# A minibinder for an AraC family regulator from Fluviispira

A helix-borne tryptophan, the bulkiest kind of side chain, sits among aromatic and aliphatic neighbours in this site on an AraC family transcriptional regulator from Fluviispira. Nothing described here was measured: every structure and every effect on binding is a prediction.

Target sequence: MNVIEMKTPKFLVGIETRTQNSLEIKGEGKIPALWNQFFNFFKIDKKISSDIYAIYSNYESDENGQYDYFIGYEIANPDKYLNGDSYVVKQIEVGTYSVISPINKISENVAYSTWQKIWRMNAKQLGGERLFHTDFEVYTNDKKNGQQSLVNIYLSLKK

Starting minibinder, 87 residues: GEPLMKIVIVAFSPEGGPFPYIVDIKTVEELKDVINEIEKLAKKHPEDRINVVVFFNDDDDDDDDKDKEEKKEMKKIIKKFLKKLKK

The predicted pose of the binder on its target:
């Protein structure tokens, strides 16, 4: 687990929904449909990379309340997308982040294990107190293995 | 080669948050391996809801009759699995 300083903001374009974990676990959730919409219908030009960003923001409280969930790509020029009805422009702000880089396979449930570990961690273990402002996951294609994307989890921290 | 199929597995637990896994699949053997891994996950965490989103690259891959047969078999396998997985 590493603490980093993000010194320049990131701008992203994608699609977004508002949900909460209790809906998602009951099968009334919106996140699976958003992934379907993303892969079937979302296309843009001039993305910085093919990395996929999943962003949690506008928390009502903590991970137990409502939040916005966004899926998209990093872009250099957000102004091109400000007038689109189907697209959302997002910003990941400068600040301090705890970075967790889980490894491994589906059956090891690495992302699940990592999030459960995060929820049990205190500020000392995380490297700071959670801000609950903008948290995100970055999915990178692992070209060596070719099956499962690598994921890095970024948690915003108070200064 | 390019993958023939992409799967996004989104798992939710009573304790929180989505756990998406994004997997690129090139062969029937890889698909069967991924299905086995999903079944192991479901067994380890019976309290979790697991959603599986499937995407085929239908744009043009007319490259190879082998790939067409592979996709056909993949569609058969995944359709059967998704019926089994549900509720």
């Amino acid at each position: 687990m590493n603490v980093i300083e993000m010194k320049t903001p990131k701008f992203l374009v994608g699609i977004e929904t508002r949900t909460q974990n209790s809906l998602e676990i009951k099968g009334e959730g919106k996140i699976p449909a958003l992934w379907n919409q993303f892969f079937n219908f979302f296309k843009i030009d001039k993305k910085i990379s093919s990395d996929i960003y999943a962003i949690y923001s506008n928390y009502e409280s903590d991970e137990n309340g409502q939040y916005d969930y966004f899926i998209g790509y990093e872009i250099a020029n957000p102004d091109k997308y400000l007038n689109g009805d189907s697209y959302v422009v997002k910003q990941i702000e400068v600040g301090t982040y705890s970075v967790i880089s889980p490894i491994n396979k589906i059956s090891e449930n690495v992302a699940y294990s990592t999030w459960q570990k995060i929820w049990r961690m205190n500020a000392k273990q995380l490297g700071g107190e959670r801000l609950f402002h903008t948290d995100f996951e970055v999915y990178t294609n692992d070209k060596k293995n070719g099956q499962q994307s690598l994921v890095n989890i970024y948690l915003s921290l108070k200064k | 080669g390019e993958p023939l199929m992409k799967i996004v597995i989104v798992a939710f637990s009573p304790e929180g948050g989505p756990f998406p896994y994004i997997v690129d699949i090139k062969t029937v053997e890889e698909l069967k391996d991924v299905i086995n891994e999903i079944e192991k996950l479901a067994k380890k965490h019976p309290e979790d809801r697991i959603n599986v989103v499937v995407f085929f690259n239908d744009d043009d891959d007319d490259d190879d009759d082998k790939d067409k047969e592979e996709k056909k078999e993949m569609k058969k396998i995944i359709k059967k699995f998704l019926k089994k997985l549900k509720k």

In the starting model, binder strands 1 and 3 lay against the target's helical residues P32, W35 and F39. Binder strand 2 ran past target Y112 and Y139 and made backbone hydrogen bonds to target Q147 and S149. Each variant was built on the baseline, the best design up to that point, and compared with it. Mutations always refer to the binder.

## Outside the contact surface

V54S+D59N changed a strand 3 valine and a loop aspartate, neither in steady contact with the target. Predicted binding was stronger, and the pair entered the baseline. The new residues made no steady contact either, although binder D48 gained a hydrogen bond to target Y112. The contacts do not explain the gain, and neither mutation can be credited alone.

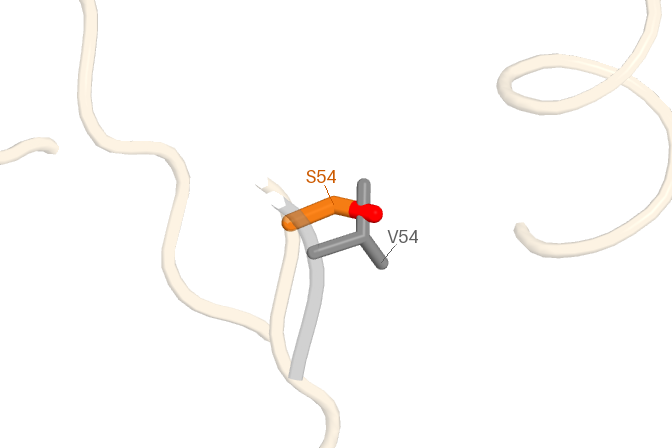
V54S, with no target residue near enough to draw; close-ups show the old side chain in gray, the new in orange and target residues in blue. In every panel, a dashed line is a polar contact in that particular model; the text goes by what most predictions agree on, which may be fewer bonds.

## The face around target I25 and W35

I22L altered a strand 2 residue that rested on target W35 and Y139. Predicted binding was essentially unchanged, so the baseline stayed. Leucine kept Y139, traded W35 for F39 and hydrogen-bonded to the backbone of target S149. Either aliphatic shape seemed to serve here.

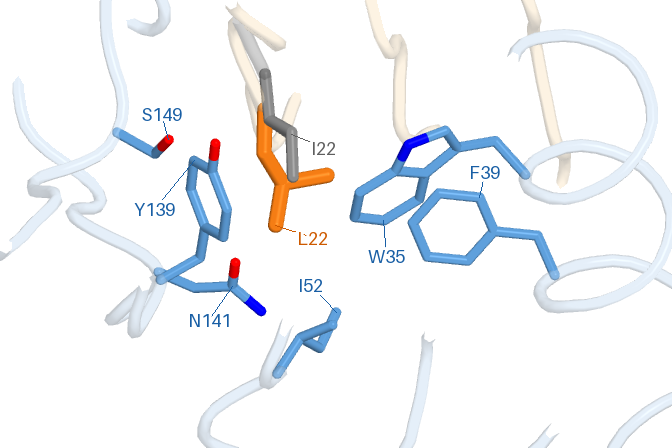
I22L with target W35, F39, Y139 and S149.

P18Y+R49F replaced a loop proline that touched target I31 and Y56, with a backbone hydrogen bond to Y56, and a strand 3 arginine that lay along target I25, K26 and G27 and bonded to the I25 backbone. The pair weakened predicted binding. Tyrosine kept only I31, and phenylalanine found no steady partner. Either ring may have fitted poorly.

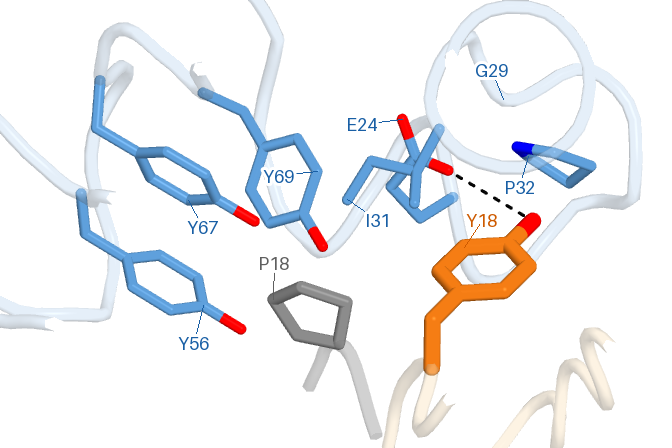
P18Y with target I31, P32, Y56, Y67 and Y69.

F12R put a positive charge in place of a strand 1 ring that lay against target E24, I25 and I31. Predicted binding was weaker. The complex could not be modelled reliably, so no new contacts could be read. Arginine was probably a poor match for the two isoleucines, despite the nearby glutamate.

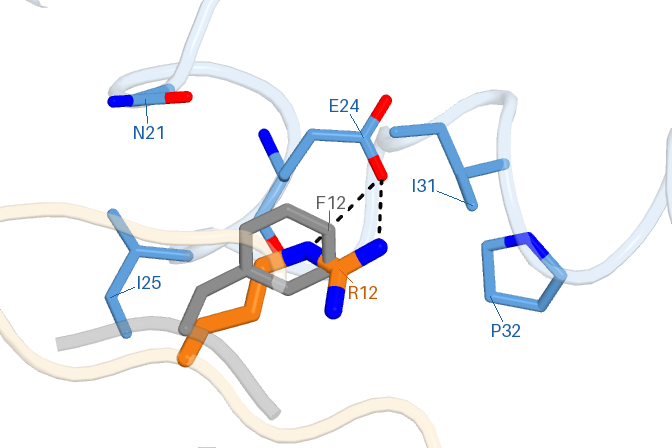
F12R with target N21, E24, I25, I31 and P32.

R49A trimmed the arginine that ran along target I25 to G27 and bonded to the backbone there. Predicted binding hardly moved, and the baseline kept arginine. Alanine touched only I25, which suggests that the longer reach and the hydrogen bond contributed little.

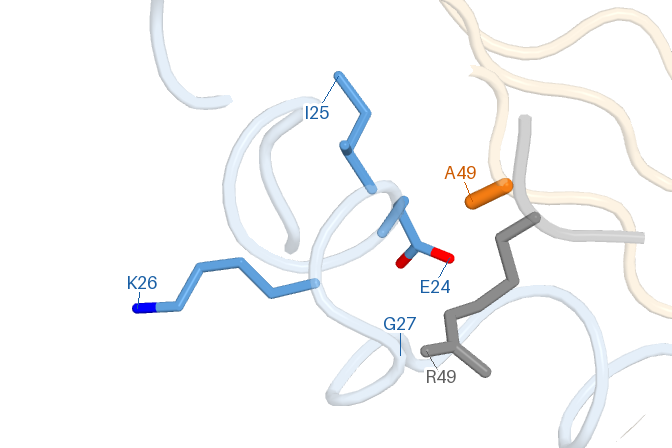
R49A with target E24, I25, K26 and G27.

V8S exchanged a strand 1 valine, seated against target W35 and F39, for a small polar residue. Predicted binding was much weaker, and no dependable binding geometry emerged. Valine can cover aromatic faces and favors strands, whereas serine offers little nonpolar surface and a hydroxyl that is costly to bury. Either difference could have mattered.

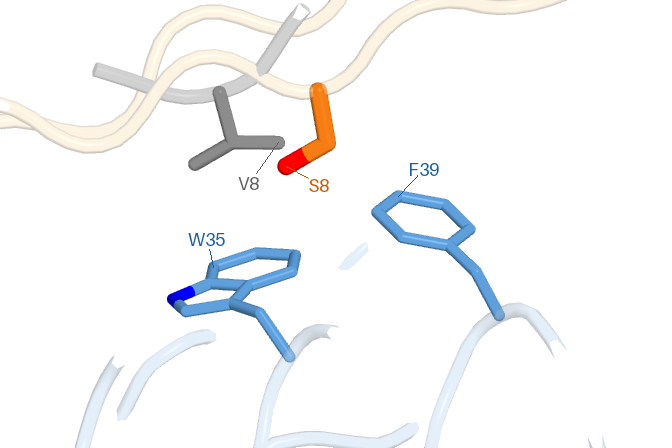
V8S with target W35 and F39.

F12Y+E37R added a hydroxyl to the ring beside target E24, I25 and I31, and reversed the charge of a helix 1 residue touching target I106 and S107. Together they gave weaker predicted binding. Tyrosine hydrogen-bonded to E24 but left I31, while arginine kept only S107. Each lost an isoleucine partner, for which the new bond apparently did not compensate.

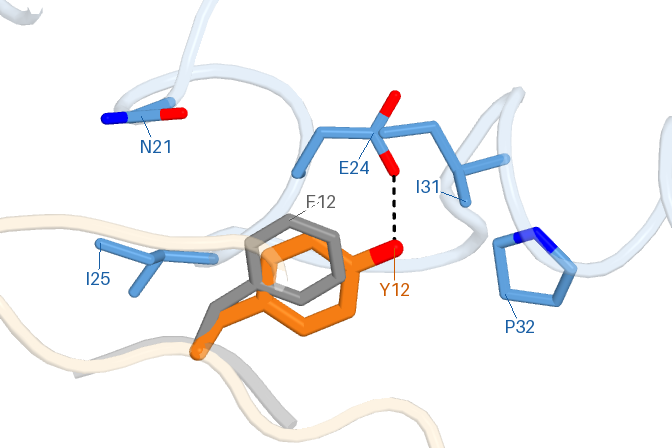
F12Y with target N21, E24, I25, I31 and P32.

G17L+F55K changed a loop glycine whose backbone bonded to target N21, and a strand 3 phenylalanine spanning target W35, N36, F39 and N40. Predicted binding weakened. The binder shifted, with leucine reaching target N21, E24 and W119 and lysine retaining only F39. The lost aromatic cover or the lost flexibility of glycine could have been responsible.

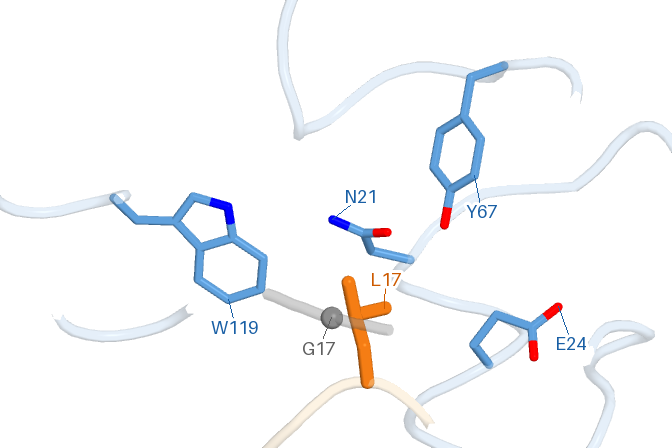
G17L with target N21, E24, Y67 and W119.

## Strand 2 and the helix beside it

P20L replaced a strand 2 proline that touched target W35 and made a backbone hydrogen bond to target Y139. Predicted binding was much stronger, and the mutation joined the baseline. Leucine nestled against both W35 and Y139, and its backbone bonded to target N104. Binder Y21 also reached target K105, and binder D24 paired with the target Q147 backbone. Leucine probably filled the space between the rings better, while supplying the backbone NH that proline lacks.

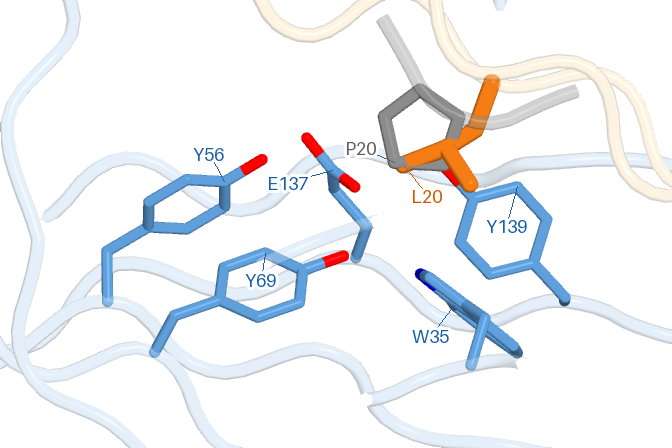
P20L with target W35, Y56, Y69, E137 and Y139.

D24E+L41Y lengthened the strand 2 aspartate paired with the backbone of target Q147, and enlarged a helix 1 leucine touching target I106 and Y112. The result was far weaker predicted binding. Glutamate kept the backbone bond, but tyrosine left both partners for target V110, and binder F19 lost target W115 and W119. The bulkier ring may have disturbed this region, though the two mutations were not separated.

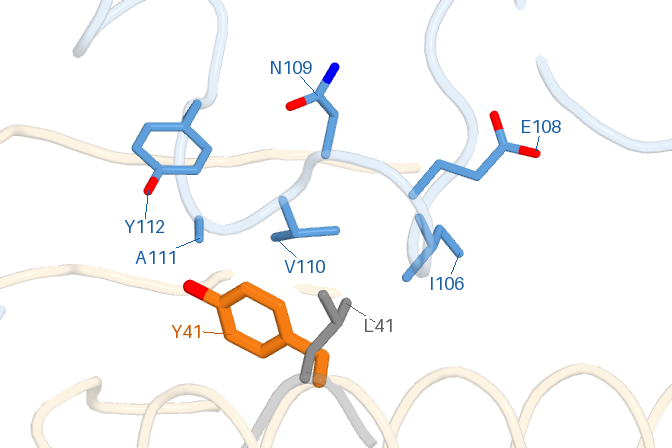
L41Y with target I106, N109, V110, A111 and Y112.

## Around target P32 and I31

V10A+V53Y shrank a strand 1 valine touching target P32 and enlarged a strand 3 valine touching target P32 and N36. Predicted binding became much weaker. Alanine had no steady contact, tyrosine only grazed N36, and the binder moved, pulling its V8 off target W35. The two valines probably suited the close approach to this helix.

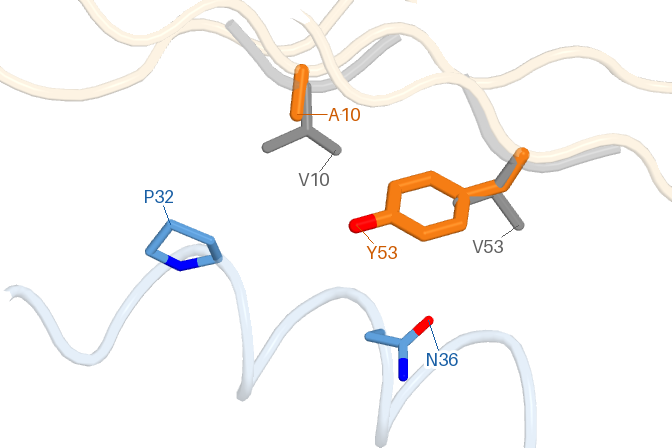
V53Y and V10A with target P32 and N36, the old binder overlaid on the new pose.

V10F placed a large ring at the same strand 1 position, where valine met target P32. Here too, predicted binding was far weaker. Phenylalanine touched both I31 and P32, but binder V53 lost P32 and binder F19 lost target W115 and W119. The ring likely acted as a wedge, gaining a local contact at the expense of others.

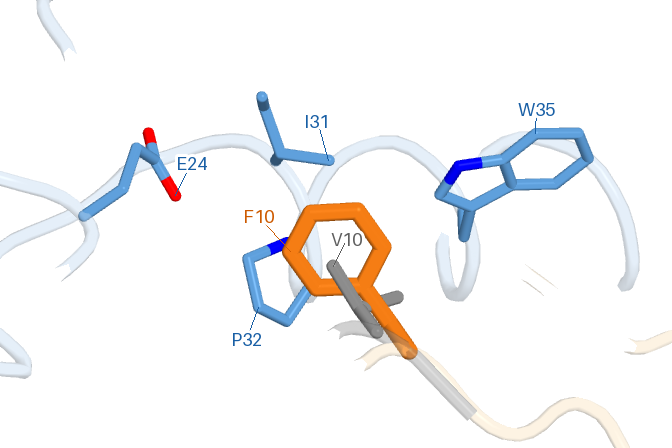
V10F with target E24, I31, P32 and W35.

F12I offered a smaller, branched side chain where phenylalanine now touched target N21, E24, I25 and I31. It weakened predicted binding. Isoleucine kept all but I31, and binder F19 lost target Y112 and W119. Hydrophobicity alone seemed insufficient, and the size and flatness of phenylalanine probably counted as well.

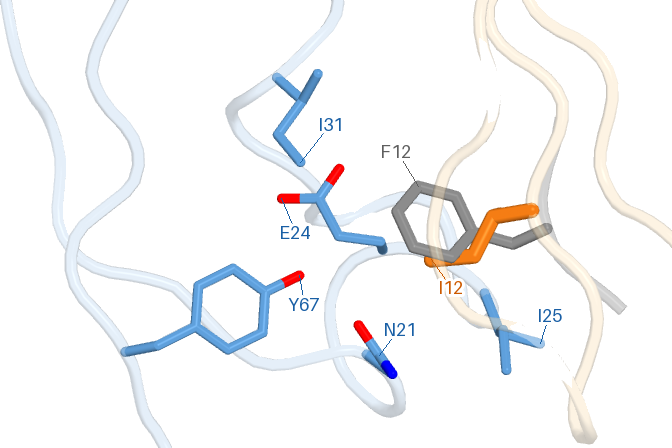
F12I with target N21, E24, I25 and I31.

## The target helix from Y112 to R120

E15Q neutralized a loop glutamate that only brushed target Q116, W119 and R120. Predicted binding was weaker. Glutamine still skimmed Q116 and W119, but no longer R120. Attraction to that arginine, a salt bridge partner in the starting model, may have helped even without close contact.

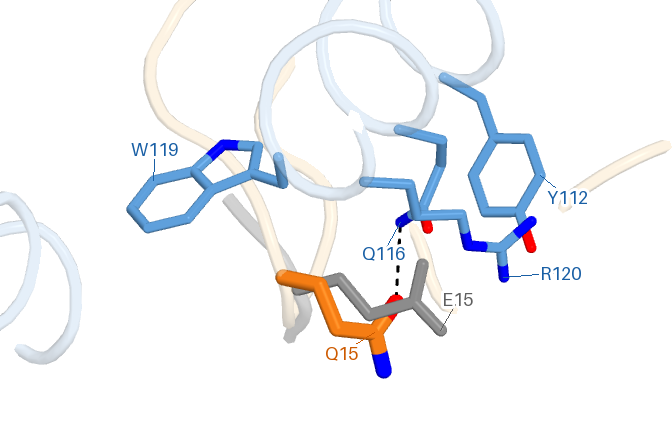
E15Q with target Y112, Q116, W119 and R120.

F19S removed a strand 2 ring set among target Y112, W115 and W119. Weaker predicted binding followed. Serine lost all three and touched only target S113, presumably because it was too small and polar to cover this aromatic cluster.

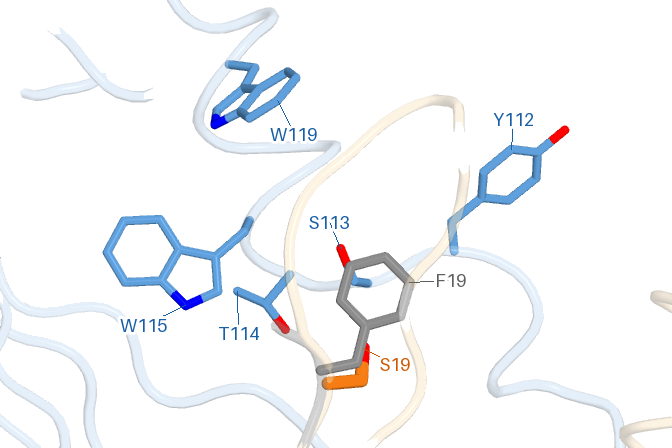
F19S with target Y112, S113, W115 and W119.

## The target loops at Q147 and G27

V23F enlarged a strand 2 valine lying against target Q147 and Q148. Predicted binding was stronger, and the baseline took up the mutation. Phenylalanine kept both glutamines and extended to target I106, while binder Y21 gained a hydrogen bond to the target A111 backbone. There was apparently room for a ring to bridge two target loops.

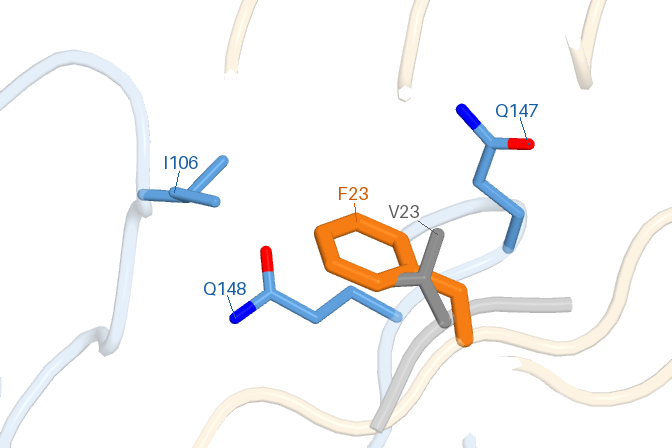
V23F with target I106, Q147 and Q148.

D24A shortened the neighbouring aspartate, whose backbone paired with target Q147. This made predicted binding weaker. The backbone bond survived, as it had with glutamate, but binder Y21 lost target K105 and its bond to A111. Aspartate may have helped position the strand, although its own contacts do not account for the result.

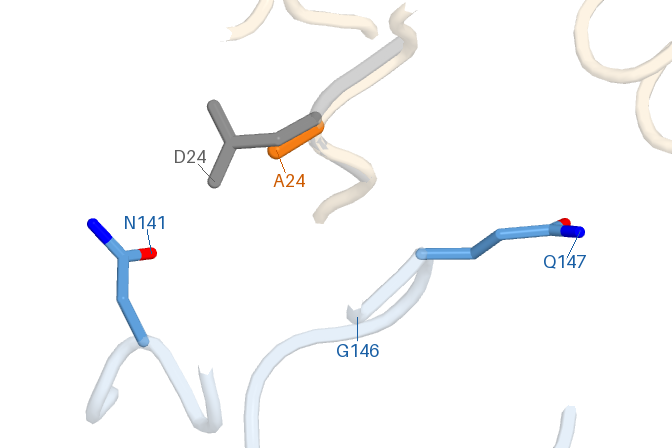
D24A with target N141, G146 and Q147.

R49Y replaced the strand 3 arginine that touched target I25 and G27 and bonded to the backbone of I25 and K26. Predicted binding was much weaker. Tyrosine kept the packing but lost the bonds. Since alanine had been tolerated without such bonding, a poorly accommodated ring is the likelier cause, consistent with the earlier variant containing R49F.

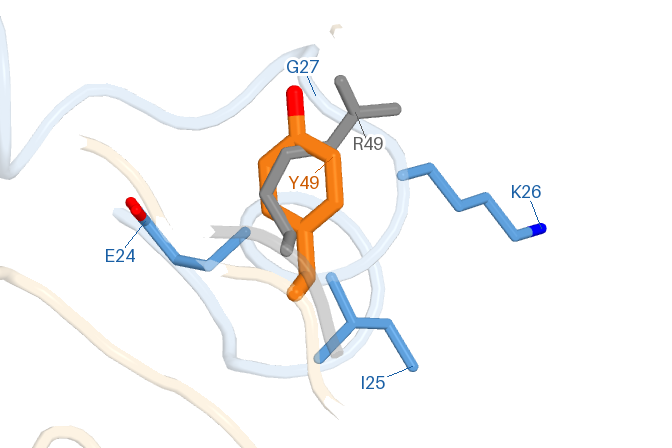
R49Y with target E24, I25, K26 and G27.

## What the target wants

The best design overall carried V54S+D59N+P20L+V23F. Its predicted binding was much stronger than that of the starting design, and its interface was modelled with confidence.

Final sequence: GEPLMKIVIVAFSPEGGPFLYIFDIKTVEELKDVINEIEKLAKKHPEDRINVVSFFNDNDDDDDDKDKEEKKEMKKIIKKFLKKLKK

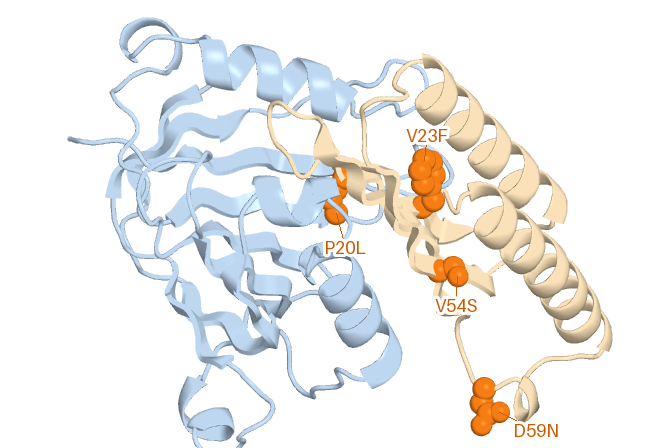
The final complex, with the target in pale blue, the binder in pale orange and side chains changed from the start as orange spheres.

The predictions favor a hydrophobic binder face with side chains sized to their places. On strand 1, that means valine at position 8 against target W35 and F39, valine at 10 against target P32, and phenylalanine at 12 beside target I25. On strand 2, they favor phenylalanine at 19 in the target's aromatic cluster, leucine at 20 against target W35 and Y139, isoleucine or leucine at 22, and phenylalanine at 23 reaching target I106. Binder Y21, never mutated, added hydrogen bonds to target N109, V110 and A111, and the strand kept its backbone pairing with target Q147 and S149.

At the edges, the predictions favor keeping binder E15 and D24, while position 49 accepted arginine or alanine. Binder G17, P18, E37, L41, V53 and F55 are reasonable to retain, though each was changed only in a pair. The computed results argue against serine at 8 or 19, arginine or isoleucine at 12, and aromatic rings at 10 or 49. Extra bulk was predicted to help where it reached new target surface and left the neighbouring packing largely intact.